Fitting an antibody to the molybdopterin synthase sulfur carrier subunit

This site on the molybdopterin synthase sulfur carrier subunit of jawed vertebrates poses a mixed chemical problem. Its strands display aromatic and aliphatic side chains with charged residues nearby, while its tail ends in glycines that offer only backbone. An antibody Fv has to accommodate all of these at once.

Target sequence: MCGSVVFFFSRPRSPDRRLFPAQVSVLYFARSAELAGLRCETLSVPRQITSLQLWEEIVKIHPRLAVIRDQVVFAVQQEYVLLGDQLLVLQPGDEVAIIPPISGG

Starting Fv: VH: EVQLVESGGALVQPGRSLRLSCAASGFTKGLSAEHWVRQAPGKGLEWVSGIIEIWNKIGYADSVKGRFTISRDNAKNSLYLQVNSLRAEDTALYYCVKRVWKLNIEELGIKIHDYWGQGTLVTVSS VL: DIVMTQFPLSLPVTPGEPASISCRSSQSLLYDGVEDALDWYLQKPGQSPQLLIYLASNRASGVPDRFSGSGSGTDFTLKISRVEAEDVGVYYCMQSLGGNTFGQGTRLEIK

Co-folded model of the target and the binder:
């Protein structure tokens, strides 16, 4: 585990286990690590969240990442995901890689 | 087992057109770019055109801009190069190349794997 | 276009001796302050090219550790610590920062 734990959302008034956040590792590859100022961290995120919503929460923590928004790719659960309405169903211990635009294209 | 198979090369007169094809098999879904690279007989390598699969981002060498068009058919997992207004200097063996970026989680780095076909020969002669 | 210049263009080598090939770009290949977009390829006689080194210094899978890449910015070097007969062929550097451009090639031969 690397980085600090960050809660994205307030806890509900009555616990609903489906709403409790998952602790996930966010991995910043290449330029995204420079922009974030670290290579990895642990974040507490909703178990169900769109890729765009997850990105927006990450940018709140690391505002410099906004410059790669239009070309960033997530890698999660062995799948590559663009930012959008695609729903992610995250589990504790999942890894989310932030992959910036890559030269050689 | 991964495989790239080019086809469509032929002997043609200047000013004619061809469509080159590259059929890919055995690849898993991933972050990749596909390219056409050509080699004139006895000469070095020249990049012609490329496409980054996930963004459909396309580039062309200055020598072919406006004459060549790269495209993909995702259903057939095939890459194409439409080569128009062919000139003698376009004579070459045309390689299909697939570059795969694989994440190295342990090092937080990116590993690159290149796959090359055997090429398809285009000869432009009057 | 970014111009890639290789030196030497022909490199006769005695087996067991080291070899060094230089590549210079017309502009810095440093991508976003992180990585140099410079690759090295070998084309053995009668074969398709194969990737040796990517991003200046990383060996591709299956490439022997006698091959190493170094350099940054505009100046890059491929070294072979002990040349073997199977290393014969033409070596190309390639930039992938803006478009893609190959160097002219360096023909490595056993003398």
């Amino acid at each position: 585990m690397c980085g600090s734990v960050v809660f994205f959302f307030s806890r509900p008034r009555s616990p609903d286990r489906r709403l409790f956040p998952a602790q996930v590792s966010v991995l910043y590859f290449a330029r995204s690590a420079e922009l974030a100022g670290l290579r990895c961290e642990t974040l507490s995120v909703p178990r169900q969240i769109t890729s765009l919503q997850l990105w927006e929460e990450i940018v709140k923590i690391h505002p410099r990442l906004a410059v790669i928004r239009d070309q960033v790719v997530f890698a999660v659960q062995q799948e590559y995901v663009l930012l959008g309405d695609q729903l992610l169903v995250l589990q504790p211990g999942d890894e989310v890689a932030i992959i910036p635009p890559i030269s050689g294209g | 087992e991964v495989q790239l198979v080019e086809s469509g090369g032929a002997l043609v007169q200047p000013g004619r057109s061809l469509r080159l094809s590259c059929a890919a098999s055995g690849f898993t879904k991933g972050l990749s770019a596909e390219h056409w690279v050509r080699q004139a007989p006895g000469k070095g390598l020249e990049w012609v055109s490329g496409i980054i699969e996930i963004w459909n981002k396309i580039g062309y060498a200055d020598s072919v801009k406006g004459r060549f068009t790269i495209s993909r058919d995702n259903a057939k997992n095939s890459l194409y190069l439409q080569v128009n207004s062919l000139r003698a200097e376009d004579t070459a063996l045309y390689y299909c190349v697939k570059r795969v970026w694989k994440l190295n989680i342990e090092e937080l780095g990116i590993k690159i794997h290149d796959y090359w076909g055997q090429g398809t020969l285009v000869t432009v002669s009057s | 276009d970014i111009v890639m210049t290789q030196f030497p263009l022909s490199l006769p080598v005695t087996p067991g001796e080291p070899a060094s090939i230089s590549c210079r770009s017309s502009q810095s290949l440093l991508y976003d302050g992180v990585e140099d977009a410079l690759d090295w390829y070998l084309q053995k006689p009668g074969q398709s090219p194969q990737l040796l080194i990517y991003l200046a210094s990383n060996r591709a899978s299956g490439v022997p550790d006698r091959f190493s890449g170094s350099g940054s910015g505009t100046d890059f070097t491929l070294k072979i610590s002990r040349v073997e007969a199977e290393d014969v062929g033409v070596y190309y550097c390639m930039q992938s920062l803006g478009g893609n451009t190959f160097g002219q090639g360096t023909r490595l031969e056993i003398k």

All structures here, and all verdicts on binding, are computed rather than measured. Binder residues carry H: or L: for the heavy or light chain, target residues have no prefix, and numbering is sequential along each chain. Each mutant is built on the best design so far, called the baseline.

Mutant 1. For H:A33T/H:W55D/H:L103D, predicted binding moves steeply downward. In the baseline, H:Trp55 rests against Gln71 and Val73, H:Leu103 covers Phe29, Tyr80 and Ile99, and H:Ala33 has no stable partner. The mutant cannot be placed reliably, so its contacts are unknown. Burying carboxylates against largely nonpolar surface is a plausible cost.

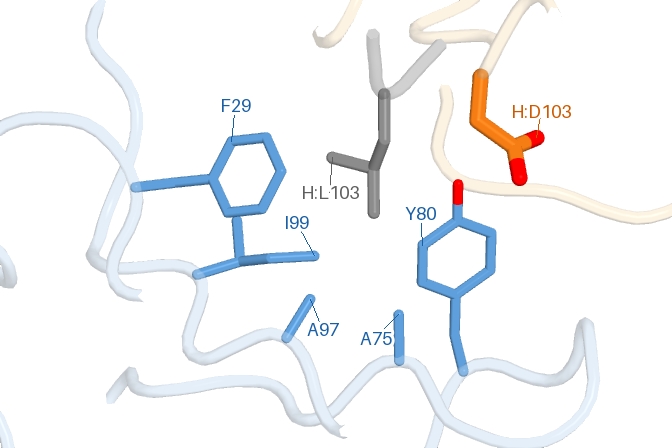
H:L103D laid onto the earlier pose, with the old side chain gray, the new one orange, and target residues including Phe29, Tyr80 and Ile99 blue. These views use one predicted model apiece and draw its polar contacts as dashes; some don't hold up in repeat predictions, and the text doesn't count them.

Mutant 2. What H:L31G/H:L108Y/L:D32E produces is much weaker predicted binding. Beforehand, H:Leu31 meets Tyr80 and Ile99, H:Leu108 lies against Leu27, Phe29 and Arg39, and L:Asp32 forms a salt bridge with Arg31. No trustworthy pose emerges afterward. Glycine may leave a gap and tyrosine may crowd its site, but the effects cannot be separated.

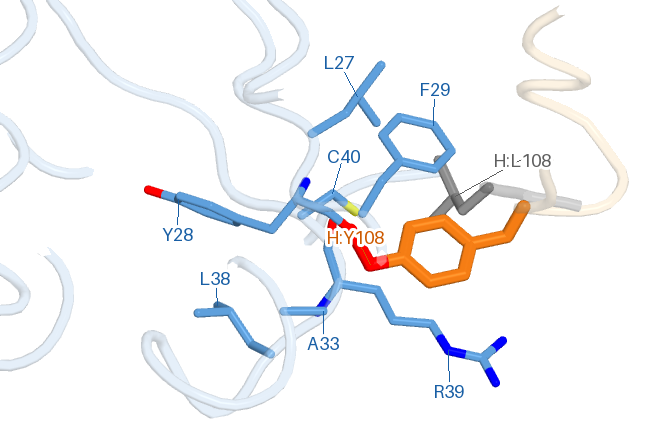
H:L108Y beside target Leu27, Phe29 and Arg39.

Mutant 3. Examined for binding, H:I54D/H:G109Q/L:D32Q shows a large computed loss. It replaces the isoleucine touching Val73 and Leu82, a glycine grazing Phe29 and Arg39, and the aspartate paired with Arg31. The new arrangement is uncertain, though a charge would be expected to suit Val73 and Leu82 poorly.

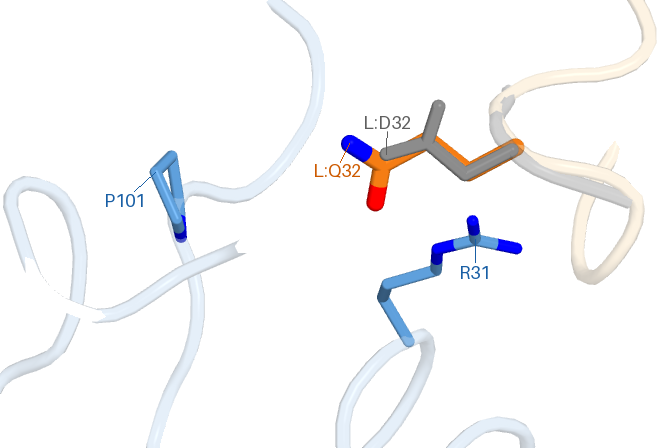
L:D32Q with target Arg31 and Pro101.

Mutant 4. Introducing H:L31F/H:L103Y/L:G33M greatly decreases predicted affinity. Both original leucines contact Tyr80 and Ile99, whereas L:Gly33 makes no lasting contact. Aromatic rings might overfill this shared patch, although there is no dependable structure to check. The starting design remains the baseline.

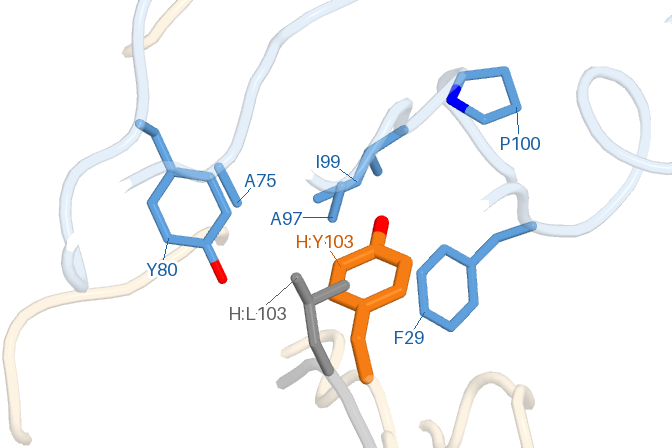
H:L103Y among target Phe29, Tyr80 and Ile99.

Mutant 5. When introduced, H:E106K/H:G109E/L:D32N improves modelled binding and becomes the baseline. Position H:106 has no steady contact before or after, and H:Glu109 only brushes Phe29. L:Asn32 gives up the salt bridge and backbone hydrogen bond to Arg31, touching Arg31 and Pro101 lightly. These contacts do not explain the gain, but they suggest that the salt bridge is dispensable.

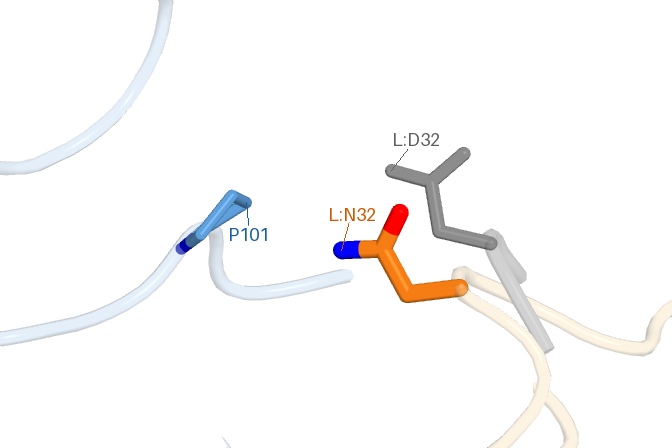
L:D32N near target Pro101, with the old binder laid onto the new pose.

Mutant 6. With H:L31I/H:L103P/H:I105P/L:L97R, the predicted direction of binding is upward, and the whole set is carried forward. H:Ile31 reaches Val73, Tyr80 and Ile99, where the baseline's leucine meets only Tyr80. H:Pro103 keeps Phe29, Tyr80 and Ile99, H:Pro105 eases away from Leu27 and Phe29, and L:Arg97 skims Gly104.

Elsewhere, H:Trp55 and H:Trp101 gain Pro101 and H:Ile110 gains Ile102, while H:Trp55 releases Leu82 and H:Leu108 releases Phe29. Proline is compact and restricts the backbone, so it may steady the third heavy-chain loop without crowding the patch. No single substitution can be credited.

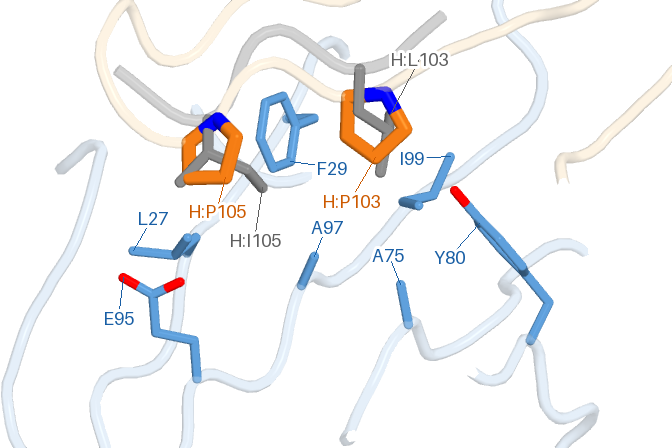
H:L103P/H:I105P with target Leu27, Phe29, Tyr80, Glu95 and Ile99.

Mutant 7. H:K29P/L:Y31F/L:N32D/L:E35H produces far weaker computed binding. L:Tyr31 lies along the tail from Pro101 to Gly104 and hydrogen-bonds to the Ser103 backbone, whereas phenylalanine, lacking the hydroxyl, merely rests against Ser103. H:Pro29 loses the lysine's salt bridge to Glu79, L:His35 loses the glutamate's contact with Ile102, and L:Asp32 stays against Arg31. H:Ile110 and H:Ile112 also leave Ile102, so a looser hold on the tail is a likely contributor.

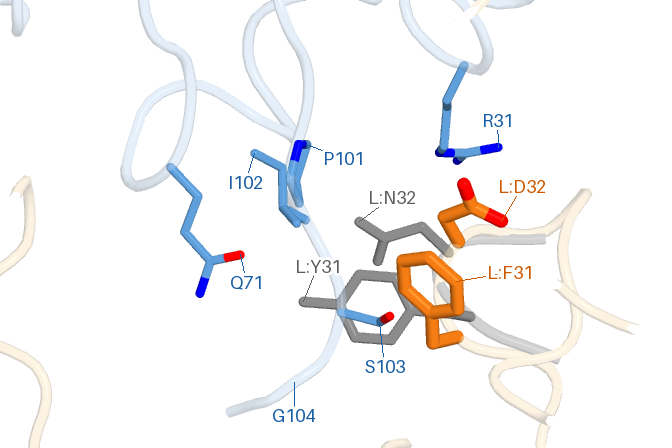
L:Y31F/L:N32D with target Arg31 and the stretch from Pro101 to Gly104.

Mutant 8. For H:I31V/L:N32D/L:L55V, the predicted result is a large loss relative to the baseline. The shorter H:Val31 keeps Tyr80 but not Val73 or Ile99, and L:Val55 loses a faint touch on Ile102. L:Asp32 restores the Arg31 salt bridge without rescuing the mutant. Reduced nonpolar coverage may be responsible, even though the heavy-chain prolines pick up contacts.

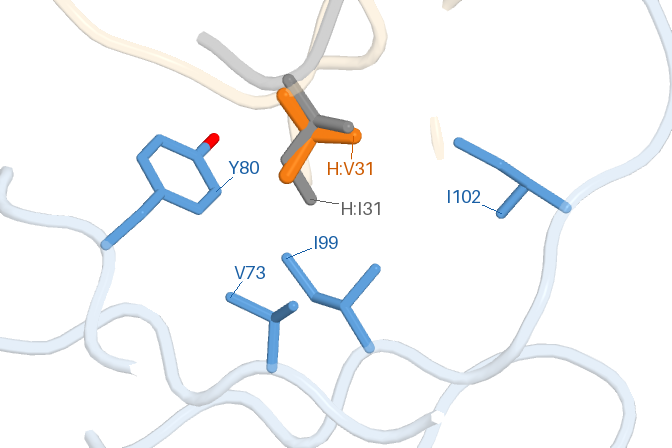
H:I31V with target Val73, Tyr80, Ile99 and Ile102.

Mutant 9. Introducing L:S96K sharply decreases expected affinity. Lysine preserves the serine's backbone hydrogen bond with Gly104, adds packing against Gly104 and Gly105, and hydrogen-bonds to the Gly105 backbone. However, H:Ile110 and L:Tyr31 lose Ile102, and the tyrosine's bond to Ser103 disappears. The long side chain may secure the tip of the tail while displacing the preceding residues, a reminder to look beyond the substituted position.

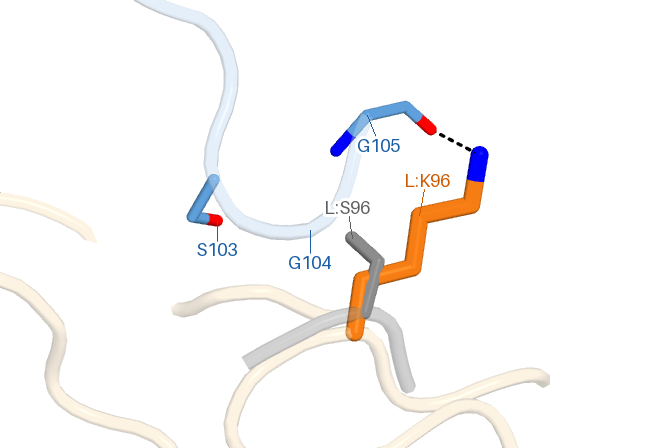
L:S96K with target Ser103, Gly104 and Gly105, the old binder laid onto the new pose.

Mutant 10. In this binder, H:I110Y/H:I112K/L:Y31E/L:S96A severely impairs predicted binding. Both isoleucines and L:Tyr31 originally touch Ile102, and none of their replacements does. In a shifted pose, H:Tyr110 meets Phe29 and Ile99, H:Lys112 has no stable partner, and L:Glu31 engages only Ser103. L:Ala96 retains the backbone bond to Gly104. Uncovering Ile102 probably contributes to the loss.

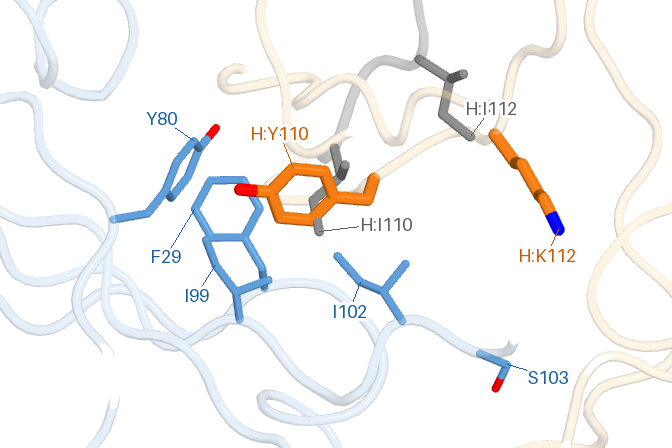
H:I110Y/H:I112K with target Phe29, Ile99 and Ile102.

Mutant 11. For H:N104D, predicted binding moves upward, giving a new baseline. Asparagine and aspartate alike only graze Phe29, while H:Lys29 trades its Glu79 salt bridge for contact with Gln78. The gain belongs to this lone substitution, but the contacts do not account for it.

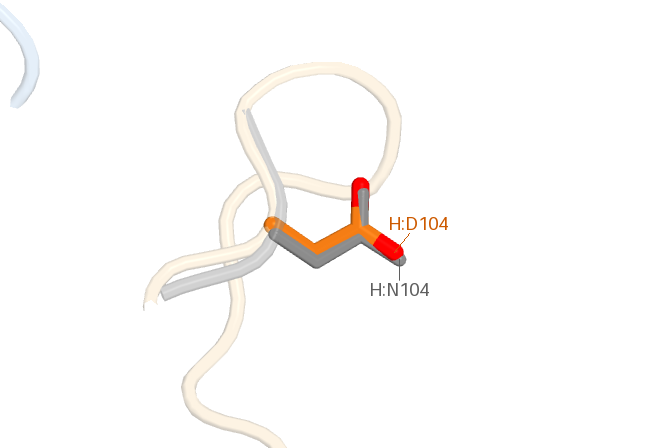
H:N104D, with no target residue close enough to draw.

Mutant 12. What H:E107K/H:L108W/H:I110V/L:Y31S yields is much weaker modelled binding. H:Lys107 loses the backbone hydrogen bond to Arg39, and the bulky H:Trp108 keeps Leu27 and Arg39 while reaching Val5 and Ala30 as the pose moves. H:Val110 exchanges Phe29 and Ile102 for Ala30 and Pro100. L:Ser31 scarcely reaches Ser103, so the new contacts apparently fail to make up for those surrendered along the tail.

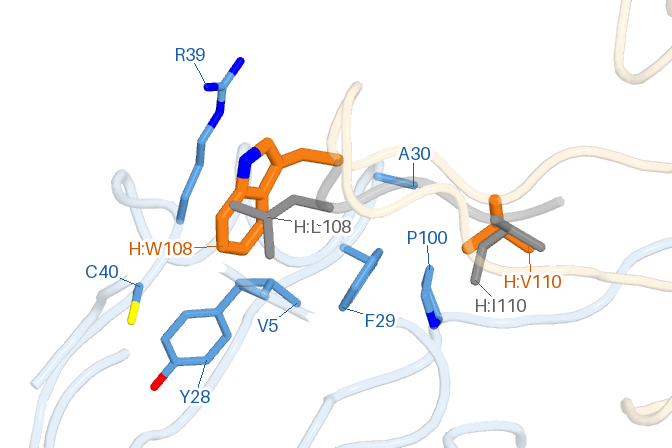
H:L108W/H:I110V with target Val5, Phe29, Ala30, Arg39 and Pro100.

Mutant 13. Assessed against the baseline, H:I52Q/H:H113T/L:A37V gives a predicted loss of binding. H:Gln52 replaces the isoleucine's packing against Gly105 with a hydrogen bond to its backbone. L:Val37 sits more firmly against Ser103, and position H:113 remains without steady contact. Meanwhile H:Trp101 loses Pro101 and H:Ile112 loses Ile102, which may outweigh the added polar interactions.

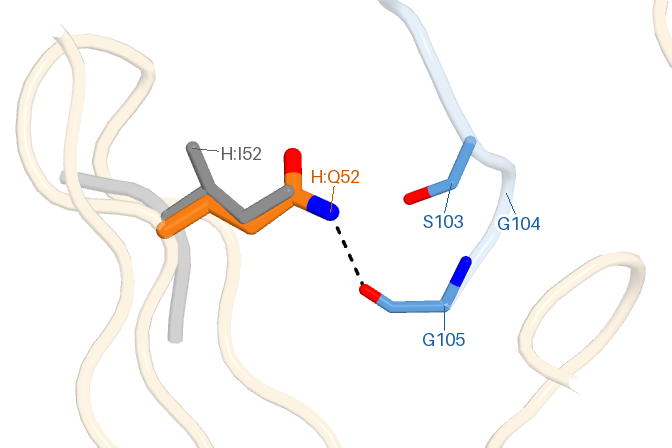
H:I52Q with target Ser103, Gly104 and Gly105.

Mutant 14. Introducing H:I52Q alone greatly decreases computed affinity. Glutamine still touches Gly105, but H:Trp55 and H:Trp101 lose Pro101, and H:Ile112 loses Ile102. Isoleucine at H:52 may therefore help seat the tail for its neighbours. The milder loss in mutant 13 suggests that the accompanying substitutions there partly compensate.

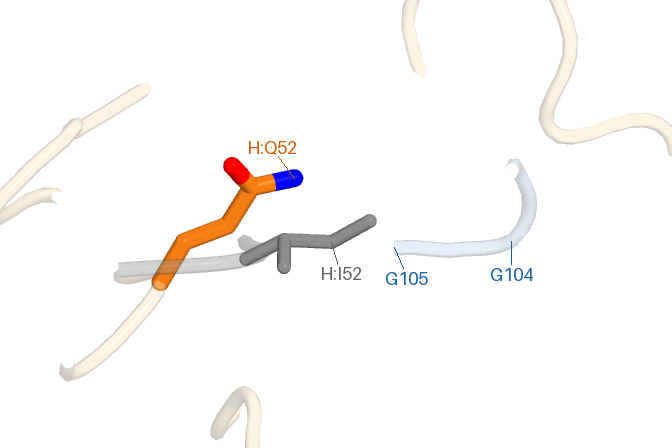
H:I52Q with target Gly104 and Gly105.

The best design overall is mutant 11, which is predicted to bind far better than the start and has a confidently modelled interface. It carries H:L31I/H:L103P/H:N104D/H:I105P/H:E106K/H:G109E/L:D32N/L:L97R.

Final Fv: VH: EVQLVESGGALVQPGRSLRLSCAASGFTKGISAEHWVRQAPGKGLEWVSGIIEIWNKIGYADSVKGRFTISRDNAKNSLYLQVNSLRAEDTALYYCVKRVWKPDPKELEIKIHDYWGQGTLVTVSS VL: DIVMTQFPLSLPVTPGEPASISCRSSQSLLYNGVEDALDWYLQKPGQSPQLLIYLASNRASGVPDRFSGSGSGTDFTLKISRVEAEDVGVYYCMQSRGGNTFGQGTRLEIK

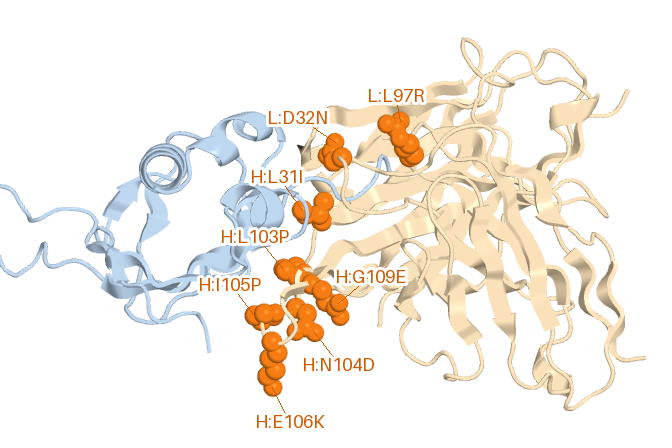
The whole final complex, with the target pale blue, the binder pale orange and side chains that differ from the start as orange spheres.

On the strand surface, the predictions favor nonpolar side chains of moderate size: H:Ile31 over Val73, Tyr80 and Ile99, H:Pro103 over Phe29, Tyr80 and Ile99, H:Ile54 beside Val73 and Leu82, and H:Leu108 against Leu27 and Arg39. Mutants that put charges, aromatic rings, glycine or valine at the positions tried here fare poorly, though always with other substitutions present.

Along the tail, they favor H:Trp55 and H:Trp101 against Pro101, H:Ile110 and H:Ile112 around Ile102, and L:Tyr31 supplying both a ring and a hydrogen bond. The firmest evidence, from single substitutions, supports small serine over lysine at L:96, isoleucine over glutamine at H:52, and aspartate over asparagine at the peripheral H:104. The predictions do not call for a salt bridge to Arg31, and they disfavor new polar contacts that come at the expense of packing around Pro101 and Ile102.